# Mutating a nanobody against an ECF sigma factor

Target, an ECF-subfamily RNA polymerase sigma-70 factor from Sphingobacteriaceae: MSIQSENIDVVSGLRQGKNHALTILFDRYFTSLCHFATRLVQDSEDAKDIVLVTFNKLWNSRENFHSEQNIKSFLYIAVKNACFDFLKVNGRRLAHHESFSTLDEINEGDFELRQVETELLRKIYEEAAKLPEKCRKVFELTYLEELNSSEIAQQLNISISNVTSQRARAIQLLKIALLDQDLLFFYFLLLTLNRKV

Starting nanobody (VHH): QVQLQESGGGLVQAGGSLRLSCAASGTISSSLVMGWYRQAPGKERELVAGIIGDVLTFYADSVKGRFTISRDNAKNTVYLQMNSLKPEDTAVYYCAVTDPARLYSARGASYWGQGTQVTVSS

A model of the two together, with the target as the first chain:
């Protein structure tokens, strides 16, 4: 059995609801995801529970995946988000953002997440370059330059209401462009691009 | 609301096999984990194996390759096939139903069985 043939079977098997496909993906990613999650929540048993819930989410969304890279990206982003949610509820005393920012060591999970985030950002920038000029400018000023709506309105000489409308239009167009390829990438990345954070 | 009854424990020589059964009364959501935990004397309860619905199976490292969990939804029963048993597998084995978010931490299994003794002699 070739590696290429096995990979094709896994993605199709997952979409078709084949239990074997989920088991293969679990065996492939569980340990690395647990190492990654443990660094964030600093408890290996809680990390394992978080990762297990993420595989349950993968299964429930199984029809949306068209490549193993999609699946890998989903798993790492979902684990990261679940770890942050866990810390908000349970780990605020750990100053999780401070501890996260002071992590001194790169491990396999950190490397994998950085690669996933880089590829997602690259895709978003490629699709953003195709946006109509008005909403493209608002999108770029919002997410690349990190300006607030008032600053964008002033710079573009338009109303704050128009900035809001153009941003919503940009997000809608990007959602369409990315959902045809990578449905869950778009949803999870947009959640992590919250400007108020 | 859900009652769990284990069976199949006993005394066996090292290298032998046993099959544990856990029959559940009542309906168990397919999103919950049915699983097996064990507790040796003087030790904390630890996860052995679990199954979500009849889809994802997972095992403690110490039993992987030797134990197999399975589920018969029509009988509302989960099984643990234990092969190549070792003296260190001696423990009371508990069936449990729990939320996957609390499976490894063991912080709140929703339902526990009474346990069945497995003793492996050398």
């Amino acid at each position: 059995m070739s590696i290429q043939s096995e990979n094709i079977d896994v993605v199709s098997g997952l979409r078709q609801g084949k239990n074997h496909a989920l088991t293969i993906l679990f065996d492939r990613y569980f340990t690395s995801l647990c190492h990654f999650a443990t660094r964030l929540v600093q408890d290996s048993e809680d990390a394992k529970d978080i990762v297990l819930v993420t595989f349950n989410k993968l299964w429930n969304s199984r029809e949306n995946f068209h490549s193993e890279q999609n699946i890998k990206s989903f798993l790492y982003i979902a684990v990261k988000n679940a770890c942050f949610d866990f810390l908000k509820v349970n780990g605020r005393r750990l100053a999780h953002h401070e501890s996260f920012s002071t992590l001194d060591e790169i491990n396999e999970g950190d490397f994998e997440l950085r690669q996933v985030e880089t590829e997602l950002l690259r895709k978003i920038y490629e699709e953003a370059a195709k946006l109509p000029e008005k909403c493209r400018k608002v999108f770029e000023l919002t997410y690349l330059e990190e300006l607030n709506s008032s600053e964008i309105a002033q710079q573009l000489n338009i109303s704050i209401s128009n900035v809001t409308s153009q941003r919503a239009r940009a997000i809608q167009l990007l959602k369409i462009a990315l959902l045809d390829q990578d449905l869950l990438f778009f949803y999870f990345l947009l959640l992590t691009l919250n400007r108020k954070v | 609301q859900v009652q769990l009854q284990e069976s199949g424990g006993g005394l066996v020589q090292a290298g032998g096999s046993l099959r544990l059964s856990c029959a559940a009364s009542g309906t168990i959501s397919s999103s919950l984990v049915m699983g097996w935990y064990r507790q040796a004397p003087g030790k904390e309860r630890e996860l052995v194996a679990g199954i979500i619905g009849d889809v994802l199976t997972f095992y403690a490292d110490s039993v992987k390759g030797r134990f197999t969990i399975s589920r018969d939804n029509a009988k509302n029963t989960v099984y643990l096939q234990m092969n190549s048993l070792k003296p260190e597998d001696t423990a009371v084995y508990y069936c449990a139903v729990t939320d996957p978010a609390r499976l490894y931490s063991a912080r709140g299994a929703s339902y526990w069985g009474q346990g069945t003794q497995v003793t492996v002699s050398s």

The site examined was a helical surface made up of target residues N19, L22, T23, F26, F30, E45, D46, K48, D49, L52, V53, F55, N56 and W59. Nanobody residues are numbered sequentially along the chain, without an antibody numbering scheme.

All structures and binding effects here were computed, and none was measured. Each variant was built on, and compared with, the best design so far, called the incumbent. The first incumbent was the starting nanobody, which could not be placed on the target with confidence.

## R102I/Y104L

R102I/Y104L, in CDR3, was predicted to weaken binding. It exchanged a charged and an aromatic side chain for aliphatic ones. Neither parent nor variant had a reliable pose, so contacts could not explain the difference. The starting design stayed.

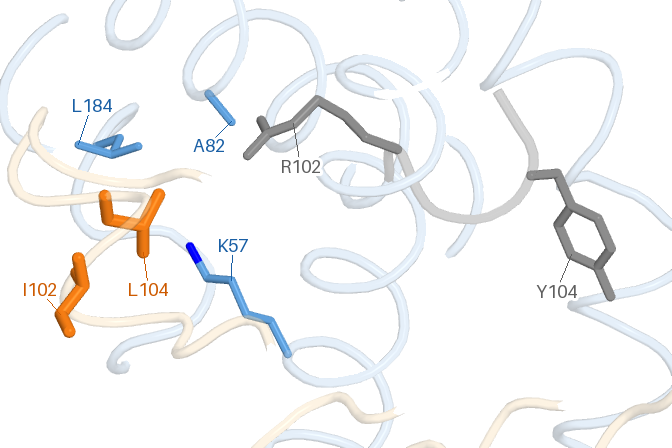
R102I and Y104L near target K57, A82 and L184, with the old binder laid onto the new pose; old side chains are gray, new ones orange and target residues blue. Here and below, any dashes link polar atoms that lie close in one sampled model; the discussion ignores those that don't recur across predictions.

## I52L/L103F

Predicted affinity was higher with I52L in CDR2 and L103F in CDR3. A defined pose now emerged, with binder L52 against target N56. Binder F103 rested on target L52 and made a backbone hydrogen bond to target D49. An aromatic ring offers a broad face to an exposed leucine, which may have helped seat CDR3, though the two mutations could not be credited separately. This variant became the incumbent.

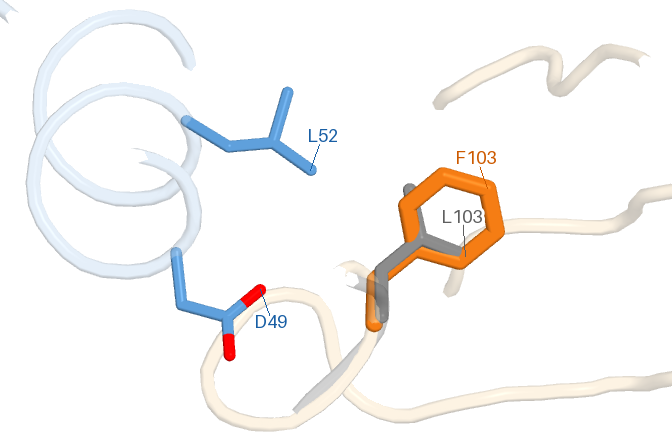
L103F with target D49 and L52.

## R102N/R107E

The CDR3 pair R102N/R107E came out far behind in the prediction. In the incumbent, R102 only grazed target D49, but R107 formed a salt bridge with target D46. The variant had no dependable pose. Removing two positive charges and adding a negative one plausibly suited the acidic E45, D46 and D49 patch poorly. Both arginines were kept.

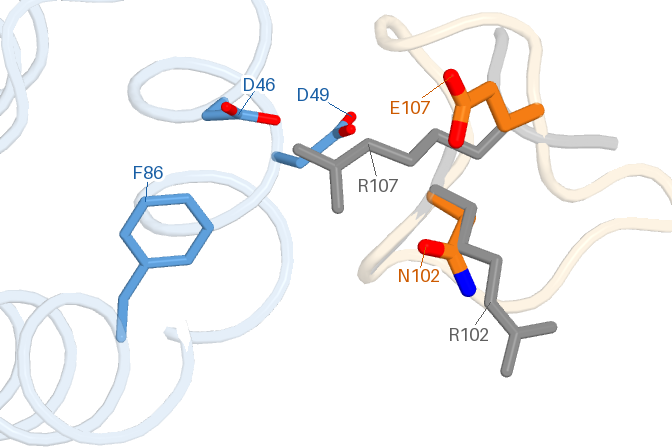
R107E and R102N with target D46, D49 and F86.

## D54S/Y104F

With D54S in CDR2 and Y104F in CDR3, predicted binding was essentially unchanged. Binder D54 had made a backbone hydrogen bond to target N19, whereas serine made no lasting contact, and binder V55 left target W59. F104 preserved the tyrosine's packing on target F30, K48, D49 and L52 and its backbone bond to D49, and added E45. The tyrosine hydroxyl seemed dispensable here, unless a gain had offset a loss. The incumbent stayed.

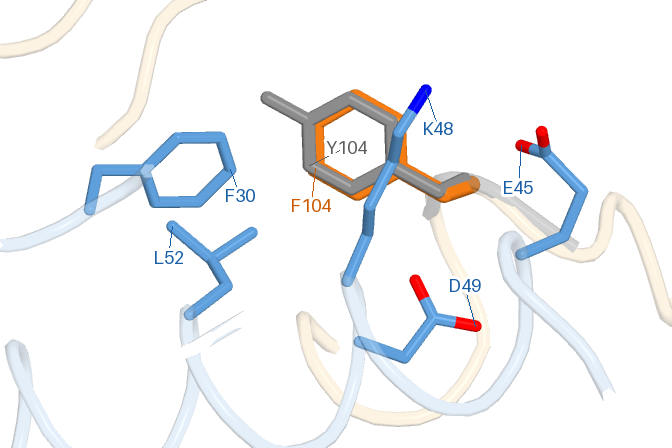
Y104F with target F30, E45, K48, D49 and L52.

## F103I/S105E

F103I/S105E, both in CDR3, was predicted to bind much more weakly. Binder S105 had lain against target E45 and held D49 through two hydrogen bonds, one involving backbone, while F103 had covered target L52. The variant could no longer be placed confidently. Glutamate would put a negative charge among carboxylates, and isoleucine lacks the ring's flat surface, so either could have been responsible. Neither was kept.

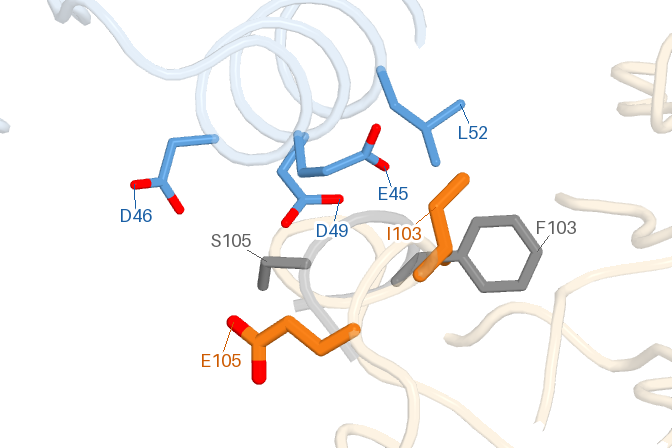
S105E and F103I with target E45, D46, D49 and L52, the variant laid onto the earlier design's pose.

## G53L/L56I

Two CDR2 mutations, G53L/L56I, were predicted to strengthen binding greatly. Glycine 53 had made no steady contact, but leucine packed against target L22, N56 and W59. I56 touched target L22 and F26, as L56 had. In CDR1, S31 gained a backbone hydrogen bond to target N56. Three contacts went: binder L52 with N56, D54 with N19 and V55 with W59.

Covering the hydrophobic surface around L22 and W59 was the likeliest source of the gain, although isoleucine may also have fitted its place better. This variant became the incumbent.

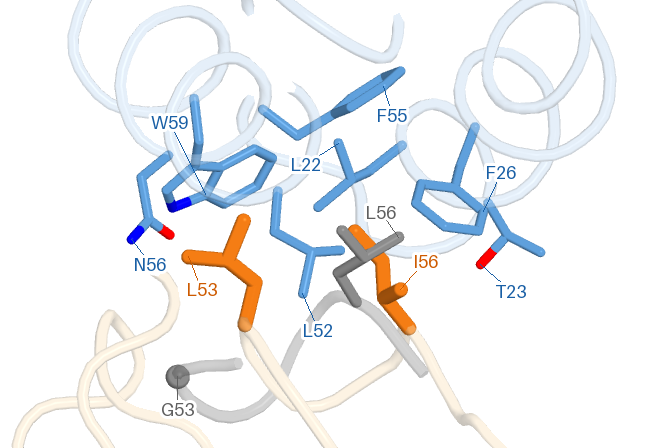
L56I and G53L with target L22, T23, F26, L52, F55, N56 and W59.

## F58K/D99S

Predicted affinity was much lower for F58K in CDR2 with D99S in CDR3. Binder F58 had packed on target L52, and lysine found no stable contact. Position 99 had no steady target contact before or after. Binder Y104 picked up target F30 and D49, evidently without compensating. Losing aromatic cover over a leucine was the visible cost, though D99S could have affected the loop's shape. The incumbent stood.

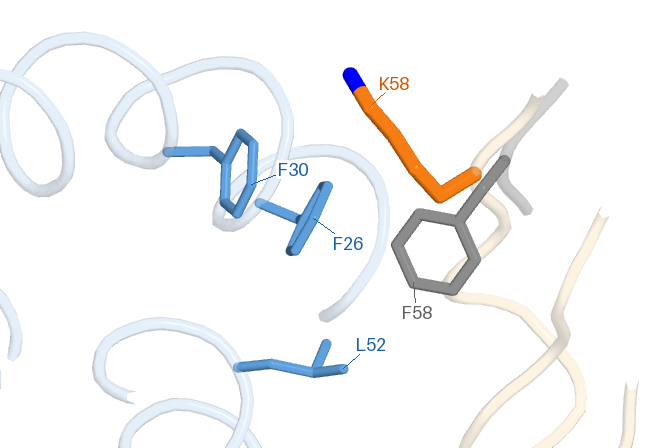
F58K with target F26, F30 and L52.

## L53F/A101G

L53F in CDR2 with A101G in CDR3 came out behind in the prediction. F53 retained the leucine's contacts with target L22, N56 and W59 and added a backbone hydrogen bond to N19. G101, like alanine, only brushed target D49 and V53. Binder F58 reached target F26, but S31 lost its bond to N56 and binder L52 came off target L52. The larger ring may have displaced its neighbours, or glycine may have loosened CDR3. Both mutations were dropped.

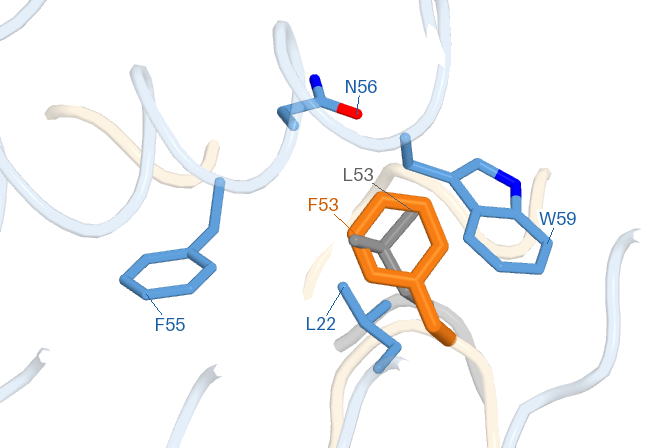
L53F with target L22, F55, N56 and W59.

## L53F/I56L

Pairing L53F with the reversion I56L was predicted to weaken binding sharply. F53 again met target L22, N56 and W59, and L56 added T23 to L22 and F26. Binder F58 gained target F26, and Y104 gained F30. As in the previous variant, the S31 bond to N56 and the contact between the two L52 residues disappeared. New contacts did not amount to a better predicted fit, and the incumbent remained.

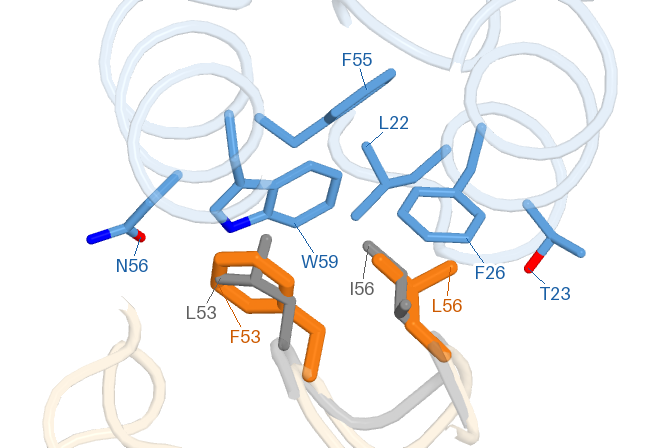
L53F and I56L with target L22, T23, F26, F55, N56 and W59.

## S31R/P100Y

S31R in CDR1 with P100Y in CDR3 was predicted to bind far more weakly. Arginine hardly reached target N56, where serine had made a backbone hydrogen bond. Y100 kept the proline's contact with target V53 and both packed against and hydrogen-bonded to N56. Binder F58 and Y104 again gained target F26 and F30, respectively. Two bulky residues may have crowded N56, and losing proline may have made CDR3 more flexible. Neither was carried forward.

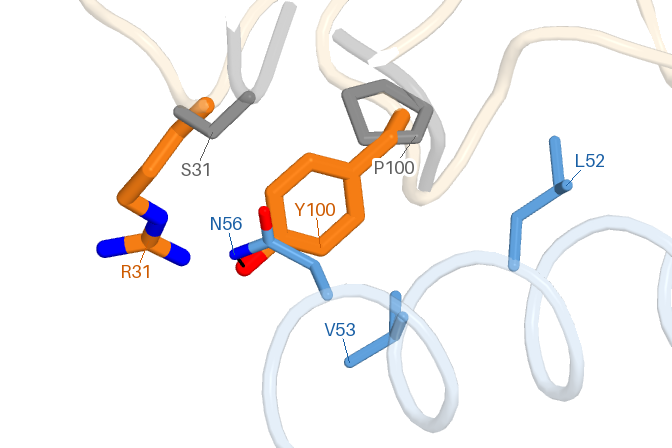
P100Y and S31R with target L52, V53 and N56.

## R102P/Y104F

The prediction put R102P/Y104F, in CDR3, far behind the incumbent. Position 102 remained in marginal contact with target D49. F104 kept the tyrosine's packing on target E45, K48 and L52 and its backbone bond to D49, while adding packing on F30 and D49. Binder F58 gained F26 and A101 gained D49, but S31 lost its bond to N56.

Y104F had appeared earlier in a neutral variant, so suspicion fell on R102P, which removed a positive charge near an acidic patch and constrained the backbone. The contacts alone did not settle this. The incumbent stayed.

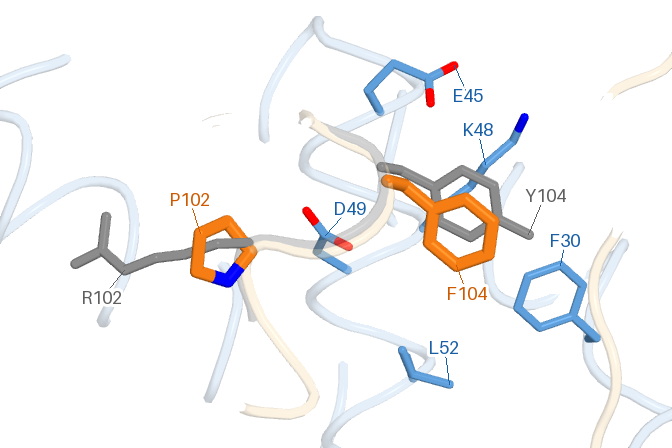
Y104F and R102P with target F30, E45, K48, D49 and L52.

## L53F/P100Y

Combining L53F and P100Y gave a much lower predicted affinity. F53 held target L22 and W59 and made a backbone bond to N19, but lost N56. Y100 spread from target V53 onto L52 and N56, and binder F58 gained F26. The S31 bond and the contact between the two L52 residues were lost, as in every F53 variant so far, suggesting that the ring disturbed the surrounding fit. The variant was set aside.

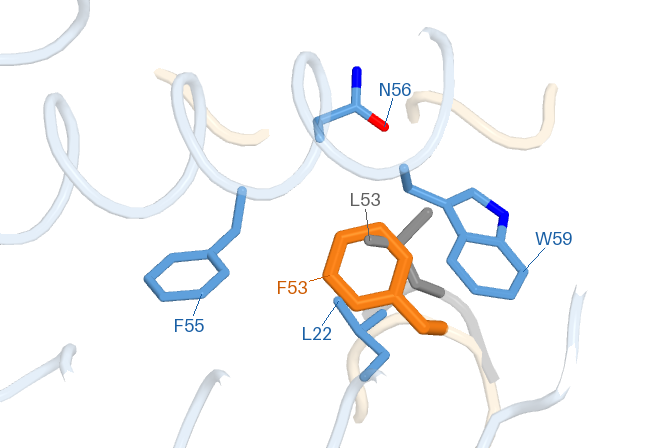
L53F with target L22, F55, N56 and W59.

## I56V/P100Q

I56V in CDR2 with P100Q in CDR3 was predicted to weaken binding substantially. The shorter V56 still touched target L22 and F26, but Q100 lost the proline's contact with target V53. Binder S31 lost its bond to N56, while F58 and Y104 gained F26 and F30. Both replacements for P100 had now appeared only in losing variants, consistent with a role for its compact, rigid ring, though neither was tested alone. The incumbent was retained.

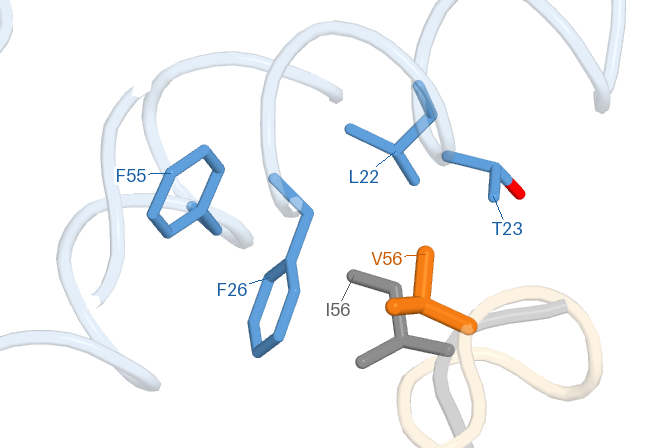
I56V with target L22, T23, F26 and F55.

## L53G/A101G

L53G/A101G came out far behind in the prediction. Returning position 53 to glycine removed its packing on target L22, N56 and W59, and binder L52 left target L52. Position 101 still only skimmed target D49 and V53, and Y104 gained F30. A101G had cost less when paired with F53, which supported the inference that position 53 needed a side chain to cover this patch. Neither mutation was kept.

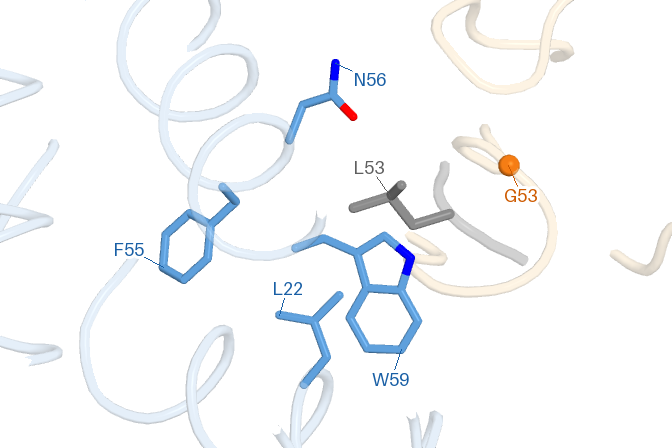
L53G with target L22, F55, N56 and W59.

## L52P/Y104K

Predicted affinity fell steeply with L52P in CDR2 and Y104K in CDR3. Binder L52 and Y104 had both packed on target L52, with Y104 also lying along E45 and K48 and making a backbone bond to D49. No trustworthy pose remained. Proline could have distorted CDR2, while lysine gave up the ring and, despite the nearby acids, might have been repelled by target K48. The incumbent stood.

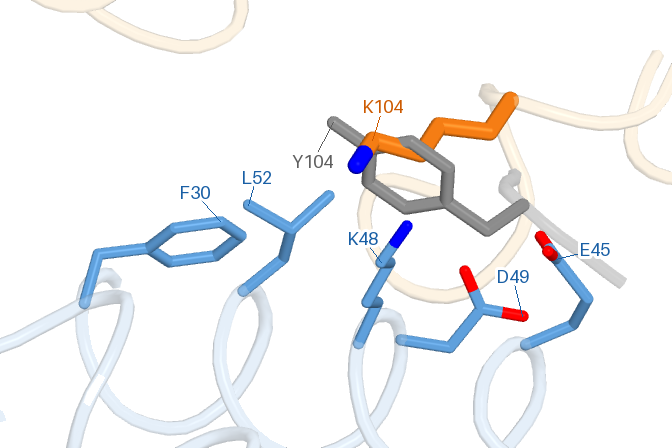
Y104K with target F30, E45, K48, D49 and L52, the variant laid onto the earlier design's pose.

## L53V/V55L

The CDR2 variant L53V/V55L was predicted to bind much more weakly. Binder L53 had spanned target L22, N56 and W59, and V55 had rested on N19 and L22. The variant's placement was uncertain. Its overall composition was unchanged, so shape probably mattered: valine may have been too short at 53, or leucine too large at 55. Both were discarded.

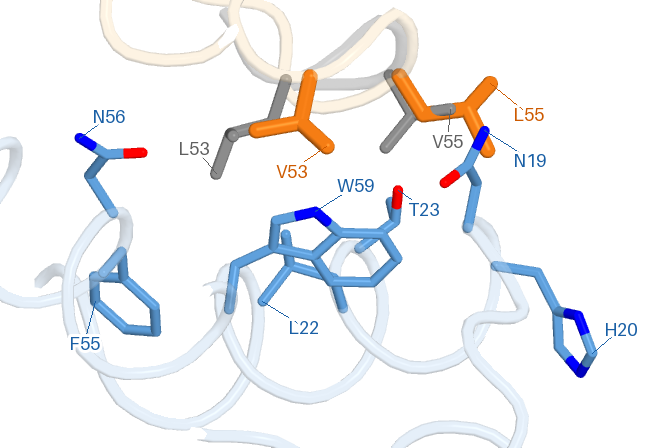
L53V and V55L with target N19, H20, L22, T23, F55, N56 and W59.

## L52S/S105N

L52S in CDR2 with S105N in CDR3 left predicted affinity far lower. The incumbent had paired binder L52 with target L52 and hydrogen-bonded S105 to target D49, whereas the variant had no reliable pose. Serine at 52 removed hydrophobic surface, and asparagine at 105 may not have matched the geometry of the smaller hydroxyl. The incumbent was unchanged.

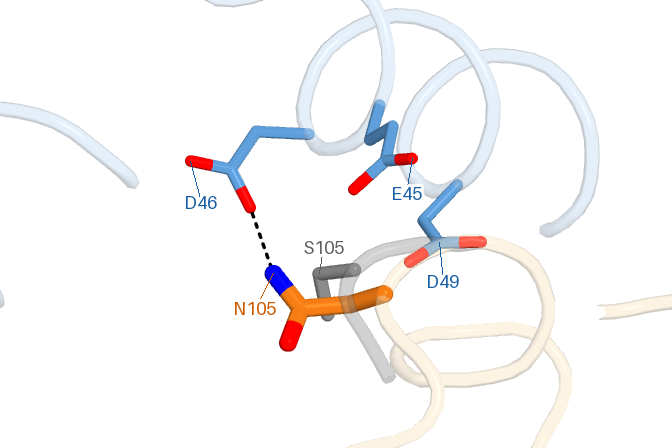
S105N with target E45, D46 and D49.

## The final design

The best design carried I52L/G53L/L56I/L103F. It was predicted to bind far more tightly than the start, with moderate confidence in the modelled interface.

Final sequence: QVQLQESGGGLVQAGGSLRLSCAASGTISSSLVMGWYRQAPGKERELVAGILLDVITFYADSVKGRFTISRDNAKNTVYLQMNSLKPEDTAVYYCAVTDPARFYSARGASYWGQGTQVTVSS

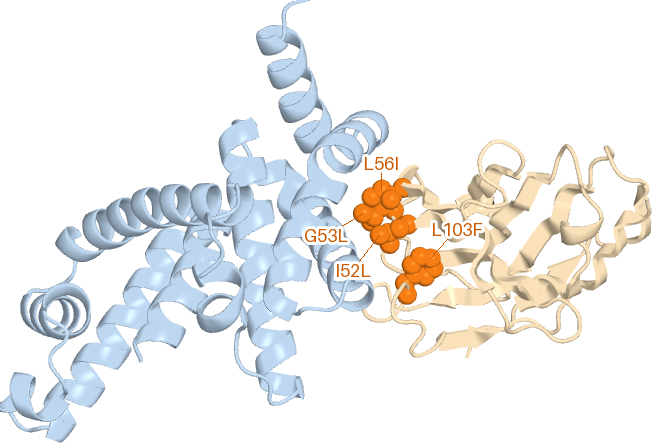
The final complex, with the target pale blue, the binder pale orange and side chains that differ from the start shown as orange spheres.

## What this target wants from a binder

The predictions favored closely fitted aliphatic side chains in CDR2: L53 against target L22, N56 and W59, V55 against N19 and L22, and I56 against L22 and F26. Target L52 was a hub, covered by binder L52, F58, F103 and Y104, which argued for hydrophobic or aromatic residues at those positions. Binder P100 on target V53 and a small S31 bonding to N56 completed this side of the interface.

At the acidic patch, the predictions favored hydrogen bonding and positive charge. Binder F103, Y104 and S105 made backbone bonds to target D49, S105 added a further bond, and R107 paired with D46.

They disfavored variants with glutamate at binder 105 or 107, lysine at 58 or 104, serine or proline at 52, and glycine, valine or phenylalanine at 53, as well as those replacing P100 or R102. Extra contacts with target F26 or F30 did not by themselves signal improvement. Because every variant carried two mutations, these preferences for single positions remain inferences.